A lone arginine stands among the acidic and hydrophobic side chains of this site, a patch of strands and loops on a cohesin domain-containing protein from a Gemmatimonadota bacterium. The binder is a 115-residue nanobody.

Target sequence: MQRFVLLSLAASLSALTPVMAQSLELRAHQHSSGPVTAGIGDTVQIDVVARLDCLGVSGIDLHLSLPTSAFEVIDHSPEYAGIQPFSKGSLFDNVVTAYNGISDVPEVVAEDRTHFRYAALAGLGDSRVLKGDGLVASFEVVVQGTLNHAEVRIEDTPILETRLVLPDGTTERRFVSLNGIDVSTGLFLTAIEEGSWAQVKGAVD

Starting nanobody: EVQLVESGGGLVQAGESLRLSCAASGSISNADLVGWYRQPPGKQREGVAAIFGSGVIDYAESVKGRFAISKANAKNTVYLQMNSLRPEDTAVYYCKVWGGYYRYWGQGTQVTVSS

The predicted pose of the binder on its target:
């Protein structure tokens, strides 16, 4: 009887301890809540937001993908060769950008998704610990095709590992939660004014 | 798969120089970071010098002006020139190569600096 009471108390204490969980999510800029929608020719800004909770880190390696048929990734730094999709967020503003580009991993080049990557690492100076929640980076896409369920995905595969780098510079940690975003794309260009007629057609169909 | 092999460590007197080499078994030209880390006796591993894919070079404050990192892409080799060595530079030195699809460490080379 005492053994079961002690086990019950230990389990209750363990169940009450806070669970520290690092998460990463994509957030689209839009002026209404609800499903994210965008028309062909629209630019959509997408934020990469991290919750680090109490965990101190020295870097991030972020792998993203999106359907090539629906989106074109905008070059944020056209003064450099190639495409640099990301603008630096405030959470990592004091760290070195180690990578900002389209992925060149050979296994993904022939897919129907565009893969792109952001890596930021604290320098080798003494202040290498980043904490808190906030914006990791942002990127913009242009809608170029119709897709009812265009998933912008945070990748975590054996060759596309999204990871936090711990302050020792050697340990990498997975996020507990990776939340991409779905965008419905299509032809919305004049739907509201002439679109009383177009909306009625869409509803009848 | 890339293997990293460090060499050039040894015992030296304070004020002397050493050059460490890290030979990679594959291409390092597209690495996002190539660098040197060290583990002093009884301490945690610490960063020493790094070359980022952007071309940015960074050093730990304790080695600035004394150490120089370089790489020879044609030889798949990373170097650490260590000048004006001090007893506190005594450590096992590790090479690191980090990329989107690989994260490799060497097995280390001992550097011992006597006073």
């Amino acid at each position: 009887m005492q053994r079961f009471v002690l086990l019950s108390l230990a389990a209750s204490l363990s169940a009450l301890t806070p669970v520290m969980a690092q998460s990463l999510e994509l957030r689209a800029h839009q002026h209404s809540s609800g499903p994210v929608t965008a028309g062909i020719g629209d630019t959509v800004q997408i934020d990469v937001v991290a919750r680090l909770d109490c965990l101190g880190v020295s870097g991030i390696d972020l792998h993203l993908s999106l359907p090539t048929s629906a989106f074109e990734v905008i070059d944020h730094s056209p003064e450099y060769a190639g495409i640099q999709p990301f603008s630096k967020g405030s959470l990592f503003d004091n760290v070195v950008t180690a990578y900002n580009g389209i992925s060149d991993v050979p296994e993904v080049v022939a897919e129907d998704r565009t893969h792109f990557r952001y890596a930021a690492l604290a320098g080798l100076g003494d202040s290498r610990v980043l904490k808190g929640d906030g914006l990791v980076a942002s990127f913009e896409v242009v809608v170029q095709g119709t897709l009812n369920h265009a998933e912008v995905r945070i990748e975590d595969t054996p060759i596309l590992e999204t990871r936090l780098v711990l302050p020792d510079g050697t340990t990498e940690r997975r996020f507990v939660s990776l939340n991409g975003i779905d965008v419905s794309t299509g032809l919305f260009l004049t739907a509201i004014e002439e679109g009383s007629w177009a909306q009625v057609k869409g509803a009848v169909d | 798969e890339v293997q990293l092999v460090e060499s050039g460590g040894g015992l030296v007197q304070a004020g002397e120089s050493l050059r460490l080499s890290c030979a990679a078994s594959g291409s390092i030209s597209n690495a996002d970071l190539v660098g040197w880390y060290r583990q002093p006796p009884g301490k945690q591993r610490e960063g020493v010098a790094a070359i980022f894919g952007s071309g940015v070079i960074d050093y730990a404050e304790s080695v600035k002006g004394r150490f120089a990192i370089s790489k020879a892409n044609a030889k798949n080799t990373v170097y650490l020139q260590m000048n004006s060595l001090r007893p506190e530079d005594t450590a096992v030195y590790y090479c690191k190569v980090w990329g989107g699809y690989y994260r490799y460490w060497g097995q280390g080379t001992q550097v011992t600096v006597s006073s």

All structures and outcomes here come from computation, not from experiment. Numbering is sequential along each chain and follows no antibody scheme.

In the starting model, that arginine, target Arg117, pairs with Asp32 in the binder's CDR1. In CDR2, Phe52 rests on target Val96 and Leu121. In CDR3, Trp98 lies over target Asp61, Ala119 and Leu121, while Arg103 pairs with target Asp61 and Glu172. Every substitution is made in the nanobody, on the best design so far, and is judged against that design.

## Round 1: Asp32Phe, Leu33Glu, Arg103Lys

Binder Asp32 lies against target Tyr99 and pairs with Arg117. Binder Leu33 grazes target Leu121, and binder Arg103 bridges target Asp61 and Glu172. The substitutions make essentially no difference to predicted complex formation, so the starting design stays.

Phe32 spreads over the target's strands, including Tyr99, Ala119 and Leu121, while Glu33 remains peripheral. Lys103 holds only target Glu172, which loses its hydrogen bond to binder Trp98. Added packing may offset the lost polar contacts.

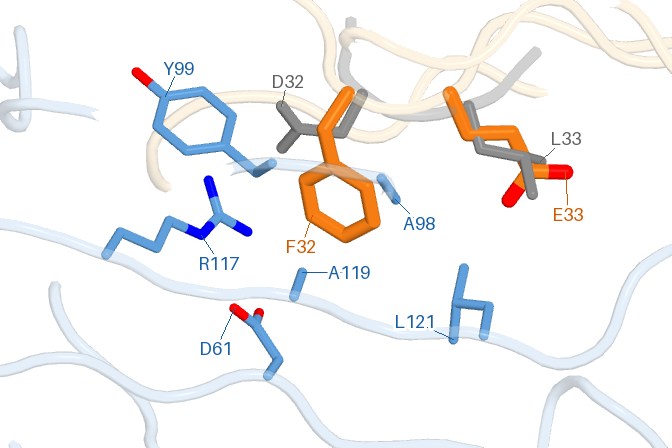
Asp32Phe and Leu33Glu, with old side chains in gray, new ones in orange, and target residues including Tyr99, Arg117 and Leu121 in blue. In every panel, a dashed line is a polar contact in that particular model; only those that persist from model to model count as bonds in the text.

## Round 2: Gly100Met

Gly100 in CDR3 only brushes target Asp61, His63, Arg117 and Ile159. Methionine seems to help predicted binding greatly and is carried forward.

Met100 settles against target His63, Val105, Ile159 and Leu160, while binder Tyr101 leaves Val105. The flexible, nonpolar side chain probably fills a largely hydrophobic space that glycine leaves empty.

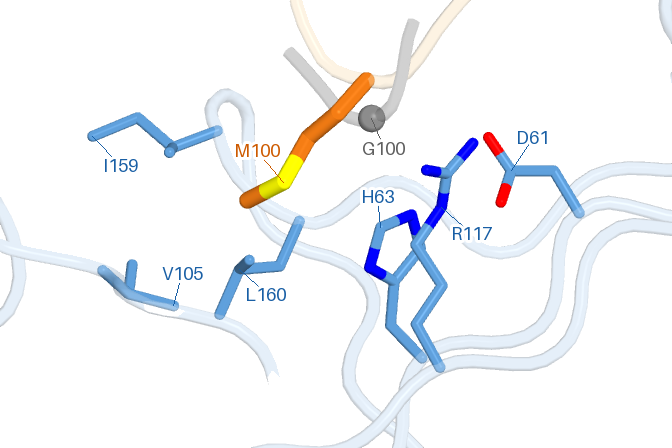
Gly100Met beside target His63, Val105, Ile159 and Leu160.

## Round 3: Met100Glu

Binder Met100 contacts target His63, Val105, Ile159 and Leu160. The modeled complex suggests that glutamate loosens binding sharply, so methionine stays.

Glu100 meets target His63, Val105 and Arg117 and hydrogen-bonds to Ser103, but gives up Ile159 and Leu160. Binder Trp98 also loses its contacts with target Ala119 and Glu172. Removing water from a carboxylate here likely costs more than the new hydrogen bond returns.

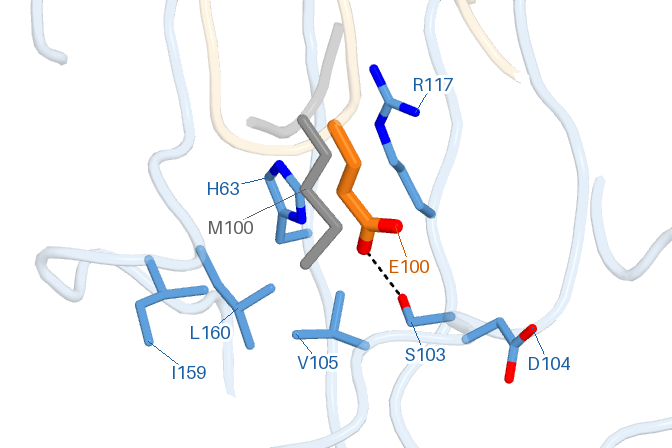
Met100Glu among target His63, Ser103, Val105, Arg117 and Ile159.

## Round 4: Asp58Glu, Tyr101Arg

Asp58 in CDR2 hydrogen-bonds to the backbone of target Leu124, and Tyr101 in CDR3 to target Glu107. The predicted consequence for complex formation is a gain, and both substitutions are kept.

Glu58 lies against target Val96 and Leu124. Arg101 forms a salt bridge with target Glu107 and a hydrogen bond to the Asp104 backbone, and binder Met100 now meets target Arg117. A positive charge plausibly suits this acidic loop, although the round cannot divide the credit.

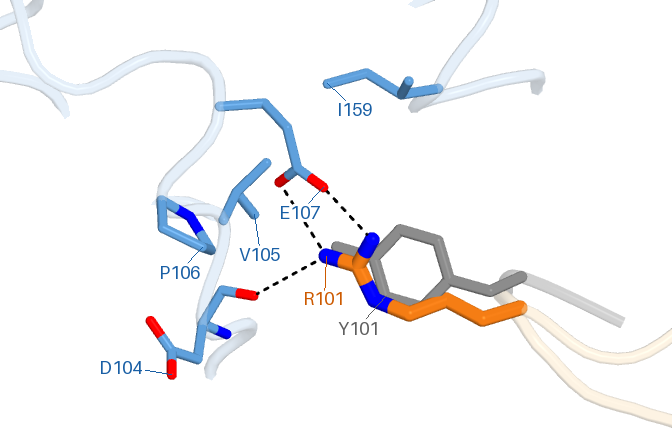
Tyr101Arg by the target loop from Asp104 to Glu107.

## Round 5: Asn30Ser, Gly53Ser, Ser54Asn

Asn30 in CDR1 and Gly53 and Ser54 in CDR2 have no lasting contact with the target. Together the substitutions seem to help modeled binding, and all three join the best design so far.

Asn54 hydrogen-bonds to the backbone of target Thr97, Ser53 skims target Ala98, and Ser30 stays unengaged. Framework Tyr37 gains contact with target Leu124 and Thr170. The new backbone bond may help seat the binder, but no substitution is tested alone.

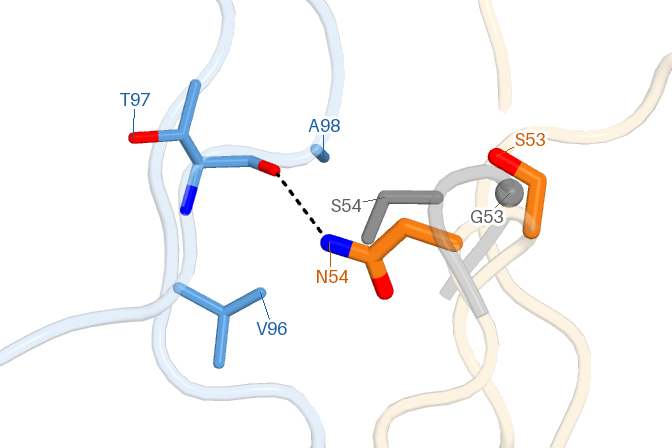
Ser54Asn and Gly53Ser next to target Val96, Thr97 and Ala98.

## Round 6: Asp32Glu, Glu58Ala

Binder Asp32 pairs with target Arg117, while binder Glu58 now bonds to the target's Gly123 backbone and leans on Leu124. The modeling suggests that these substitutions loosen binding greatly, and both are dropped.

No reliable placement of the binder emerges. Alanine cannot make the side-chain hydrogen bond, and a longer acid may fit position 32 poorly, but either cause is conjecture.

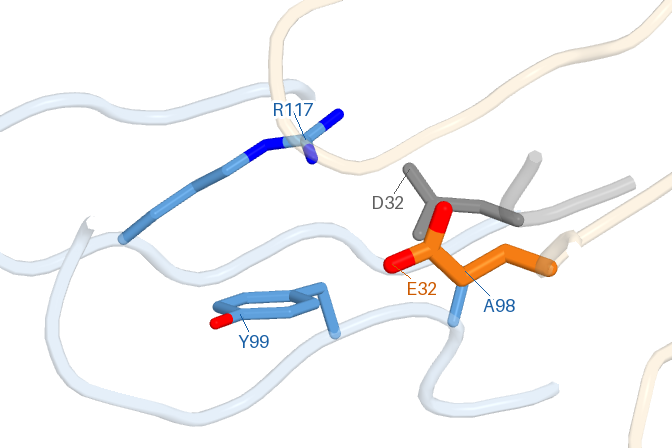
Asp32Glu near target Ala98, Tyr99 and Arg117.

## Round 7: Phe52Thr

The ring of Phe52 in CDR2 covers target Val96, Ala98, Leu121 and Gly123. Threonine brings a large loss in predicted complex formation, so phenylalanine remains.

Thr52 hardly reaches target Val96, Thr97 and Ala98. The binder shifts, and its Leu33 and Tyr37 lose their hold on the target loop carrying Gly123 and Leu124. Threonine is probably too small to cover this nonpolar patch.

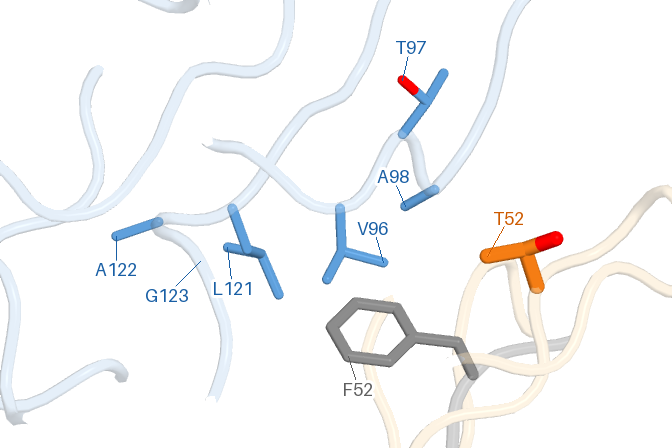
Phe52Thr with target Val96, Ala98, Leu121 and Gly123.

## Round 8: Ala50Phe

Ala50 in CDR2 sits against target Gly123. Phenylalanine seems to hurt predicted binding badly and is not kept.

Phe50 touches target Leu124 instead. Binder Ser53 gains a bond to the target's Ala98 backbone, but binder Leu33 and Tyr37 lose their contacts with the target's Gly123 loop. The bulky ring likely prevents the close approach that alanine allows.

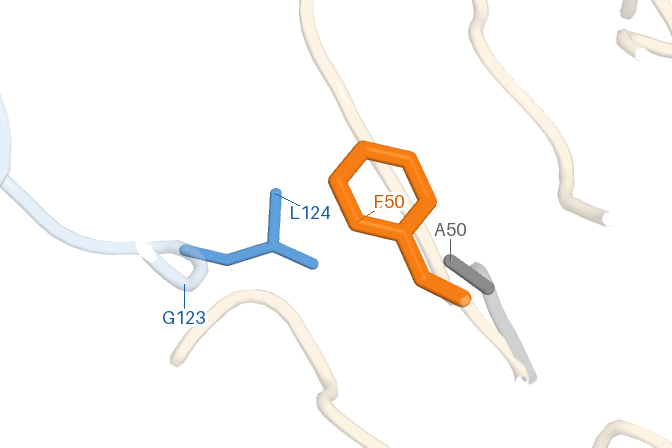
Ala50Phe beside target Gly123 and Leu124.

## Round 9: Glu58Asp

Binder Glu58, which bonds to the target's Gly123 backbone and touches Leu124, returns to the starting aspartate. The modeled complex suggests much looser binding, so glutamate stays.

Asp58 touches both target residues, but its hydrogen bond moves to the Leu124 backbone. Binder Leu33, Tyr37 and Ala50 all lose target Gly123. With charge unchanged, glutamate's extra methylene appears to supply the reach that keeps this loop aligned with the binder.

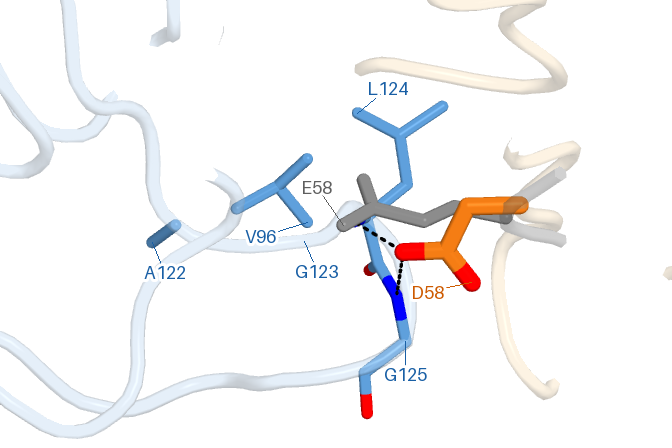
Glu58Asp with target Val96, Gly123 and Leu124.

## Round 10: Asn54Asp, Arg103Gln

Binder Asn54 bonds to the target's Thr97 backbone, and binder Arg103 forms salt bridges with target Asp61 and Glu172. The computed result is a large loss for complex formation, and neither substitution is retained.

The binder's position is too uncertain for contacts to be read. Both changes make it more negative, which may be unfavorable at an acidic site.

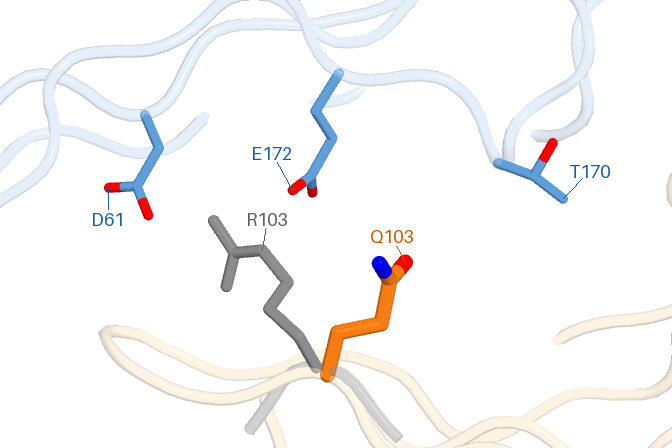
Arg103Gln near target Asp61, Thr170 and Glu172.

## Round 11: Leu33Val, Ala50Asp, Glu58Met

Binder Leu33 and Ala50 rest on target Gly123, and binder Glu58 bonds to its backbone while touching target Leu124. The combination seems to hurt predicted binding and is set aside.

Val33 meets target Leu121, Asp50 only grazes target Leu124, and Met58 lies on target Val96 and Gly123 without a hydrogen bond. Binder Tyr37 loses target Gly123, Leu124 and Thr170. New packing, including binder Trp98 on target Val165, may partly make up for the disturbed loop contacts.

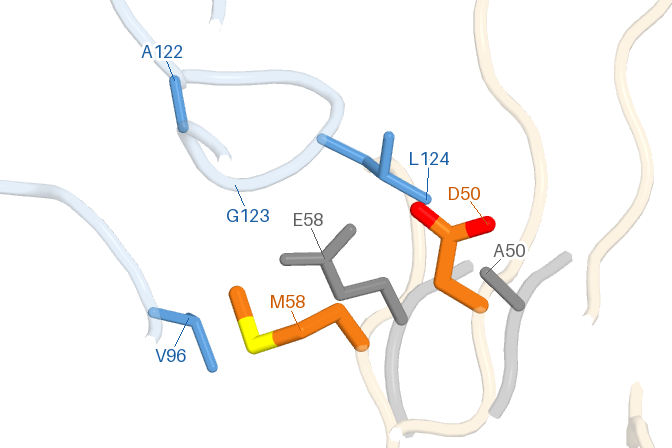
Glu58Met and Ala50Asp by target Val96, Gly123 and Leu124.

## Round 12: Asp32Leu, Leu33Gly, Asn54Ser

Binder Asp32, Leu33 and Asn54 contact target Arg117, Gly123 and Thr97, respectively. The model suggests that replacing them loosens binding substantially, so the best design so far stands.

The binder moves. Leu32 lies across the target's strands with no salt bridge, and Gly33 makes no lasting contact. Ser54 keeps the bond to target Thr97 and adds a backbone bond with Ala98. Binder Tyr37 and Ala50 lose target Gly123, so the new strand contacts may come at the loop's expense.

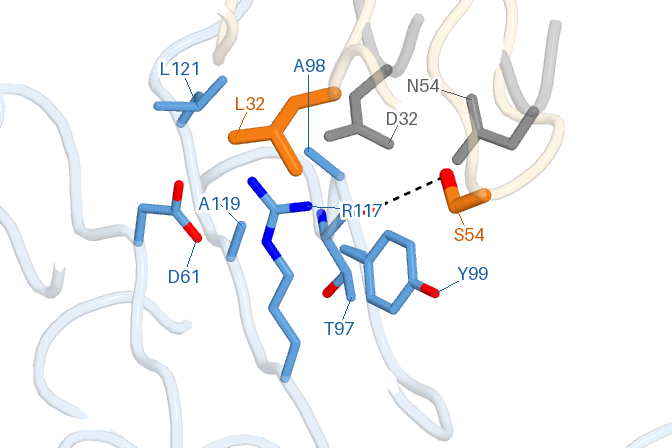
Asp32Leu and Asn54Ser with target Thr97, Ala98, Tyr99 and Arg117.

## Round 13: Val56Ile, Glu58Asp

In CDR2, Val56 touches target Val96, and Glu58 engages target Gly123 and Leu124. The predicted consequence for complex formation is a large loss, and the pair is discarded.

Ile56 scarcely meets target Val96. Asp58 again bonds to the target's Leu124 backbone, and binder Leu33 and Tyr37 let go of that loop. Round 9 suggests that aspartate alone could account for this, leaving isoleucine's effect unclear.

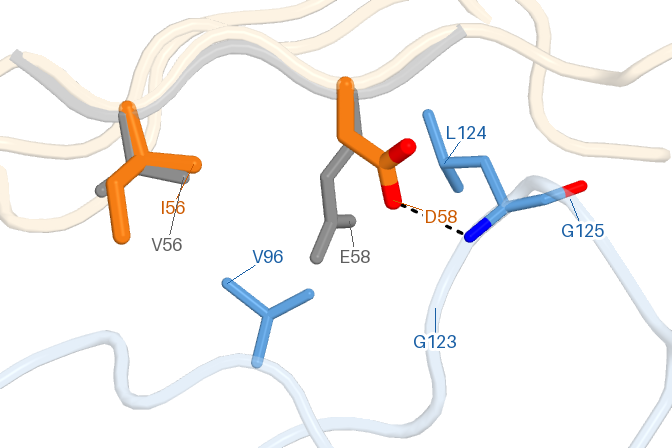
Glu58Asp and Val56Ile near target Val96, Gly123 and Leu124, with the old binder laid onto the new pose.

## Round 14: Phe52Tyr, Val56Tyr

Binder Phe52 covers target Val96, Ala98, Leu121 and Gly123, and binder Val56 also touches that valine. The tyrosines seem to hurt modeled binding severely and are not adopted.

Tyr52 keeps target Val96 and Ala98 and hydrogen-bonds to the Leu121 and Gly123 backbones. Tyr56 still touches target Val96, while binder Arg101 loses its bond to target Asp104. These contacts do not explain so large a drop.

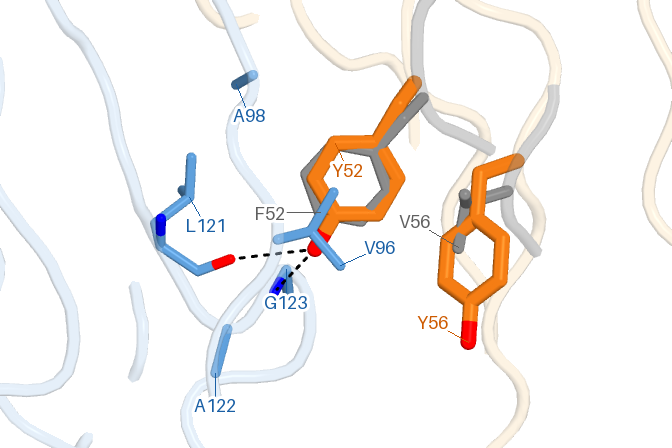
Phe52Tyr and Val56Tyr beside target Val96, Ala98, Leu121 and Gly123.

## Round 15: Val56Leu, Trp98Phe, Arg101Asp

Binder Val56 touches target Val96. Binder Trp98 covers target Asp61, Ala119 and Leu121 and bonds to Glu172, while binder Arg101 holds target Asp104 and Glu107. Modeling suggests that the substitutions loosen binding greatly, and none is kept.

The variant has no dependable docked structure. Phenylalanine lacks tryptophan's hydrogen-bond donor, and Asp101 would face an acidic loop, so either could contribute.

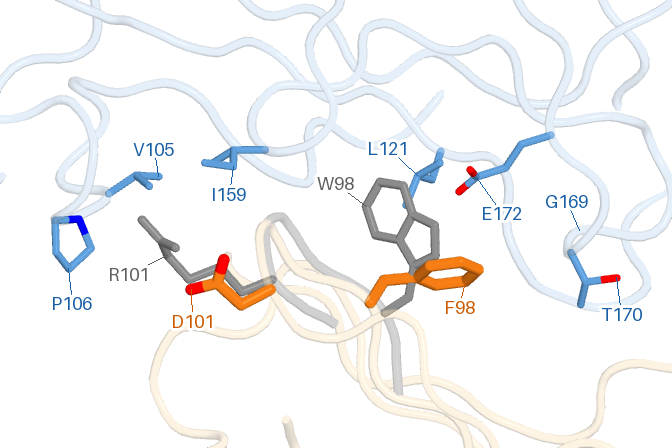
Trp98Phe and Arg101Asp with target Val105, Leu121, Ile159 and Glu172.

## Round 16: Asp32Asn, Lys96Ser

Binder Asp32 pairs with target Arg117, and Lys96 in CDR3 bonds to the backbone of target Gly169. The expected consequence for complex formation is a large loss, so both original residues stay.

The model cannot place this variant with confidence. Asparagine lacks the charge for a salt bridge and serine is probably too short to reach target Gly169, but their effects cannot be separated.

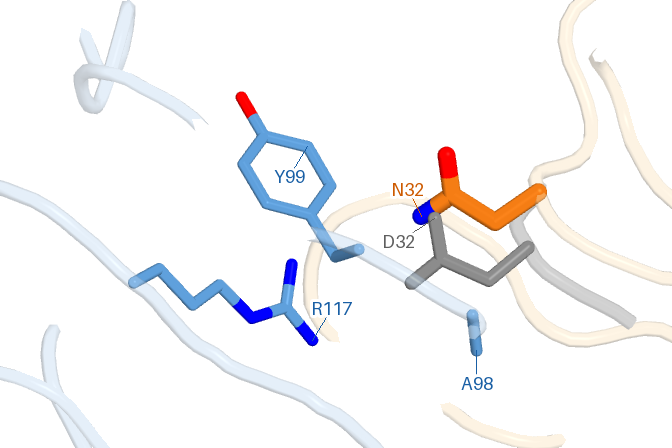
Asp32Asn next to target Ala98, Tyr99 and Arg117.

## Round 17: Asp32Glu, Trp98Val, Arg101His

Binder Asp32 and Arg101 pair with target Arg117 and Glu107, respectively, and binder Trp98 lies over target Asp61, Ala119 and Leu121. The substitutions seem to hurt predicted binding greatly and are dropped.

No trustworthy arrangement of the complex results. Valine offers far less surface than tryptophan and histidine is mostly uncharged, so packing and charge pairing may both suffer.

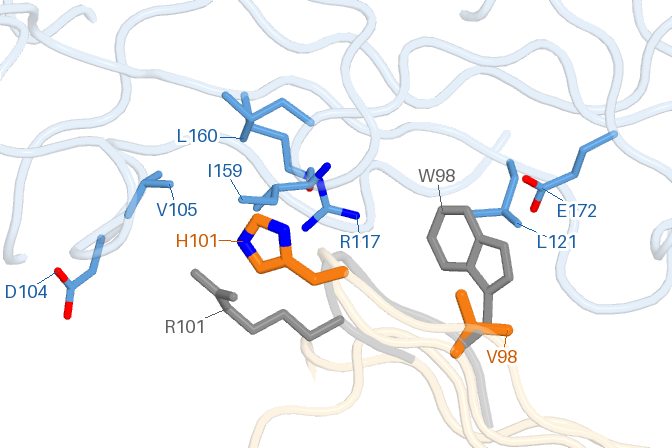
Arg101His and Trp98Val near target Asp104, Leu121 and Glu172, with the variant laid onto the earlier design's pose.

## The resulting design and what the target favors

The best design overall comes from round 5: EVQLVESGGGLVQAGESLRLSCAASGSISSADLVGWYRQPPGKQREGVAAIFSNGVIEYAESVKGRFAISKANAKNTVYLQMNSLRPEDTAVYYCKVWGMRYRYWGQGTQVTVSS

It carries Asn30Ser, Gly53Ser, Ser54Asn, Asp58Glu, Gly100Met and Tyr101Arg. Its interface is modeled with confidence, and its predicted binding is far better than the starting nanobody's.

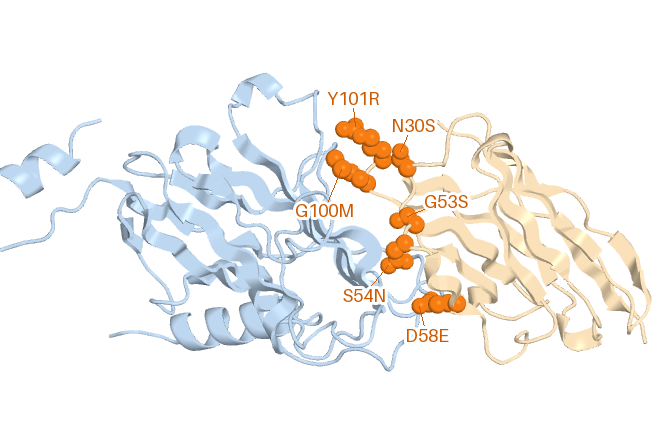
The whole final complex, with the target in pale blue, the binder in pale orange, and side chains that differ from the start as orange spheres.

Single substitutions give the firmest guidance. The predictions favor a long nonpolar side chain at binder position 100, where methionine ends up against target His63, Ser103 and Arg117. In CDR2 they favor phenylalanine at 52 over target Val96 and Leu121, a small residue at 50, and glutamate at 58. These appear to keep the target's Gly123 loop against binder Leu33 and Tyr37.

Other preferences rest on grouped substitutions and are less certain. The favored binder keeps Trp98 on the strands, Arg101 and Arg103 opposite target acids, and Asn54 and Lys96 within reach of the target backbone. Its Asp32 pairs with target Arg117, although phenylalanine is tolerated there in one combination.

The predictions argue against an acid at binder position 100, bulk at 50, shorter side chains at 52 or 58 and, more tentatively, less positive charge in CDR3. They also disfavor contacts gained at the cost of the close fit around target Gly123 and Leu124.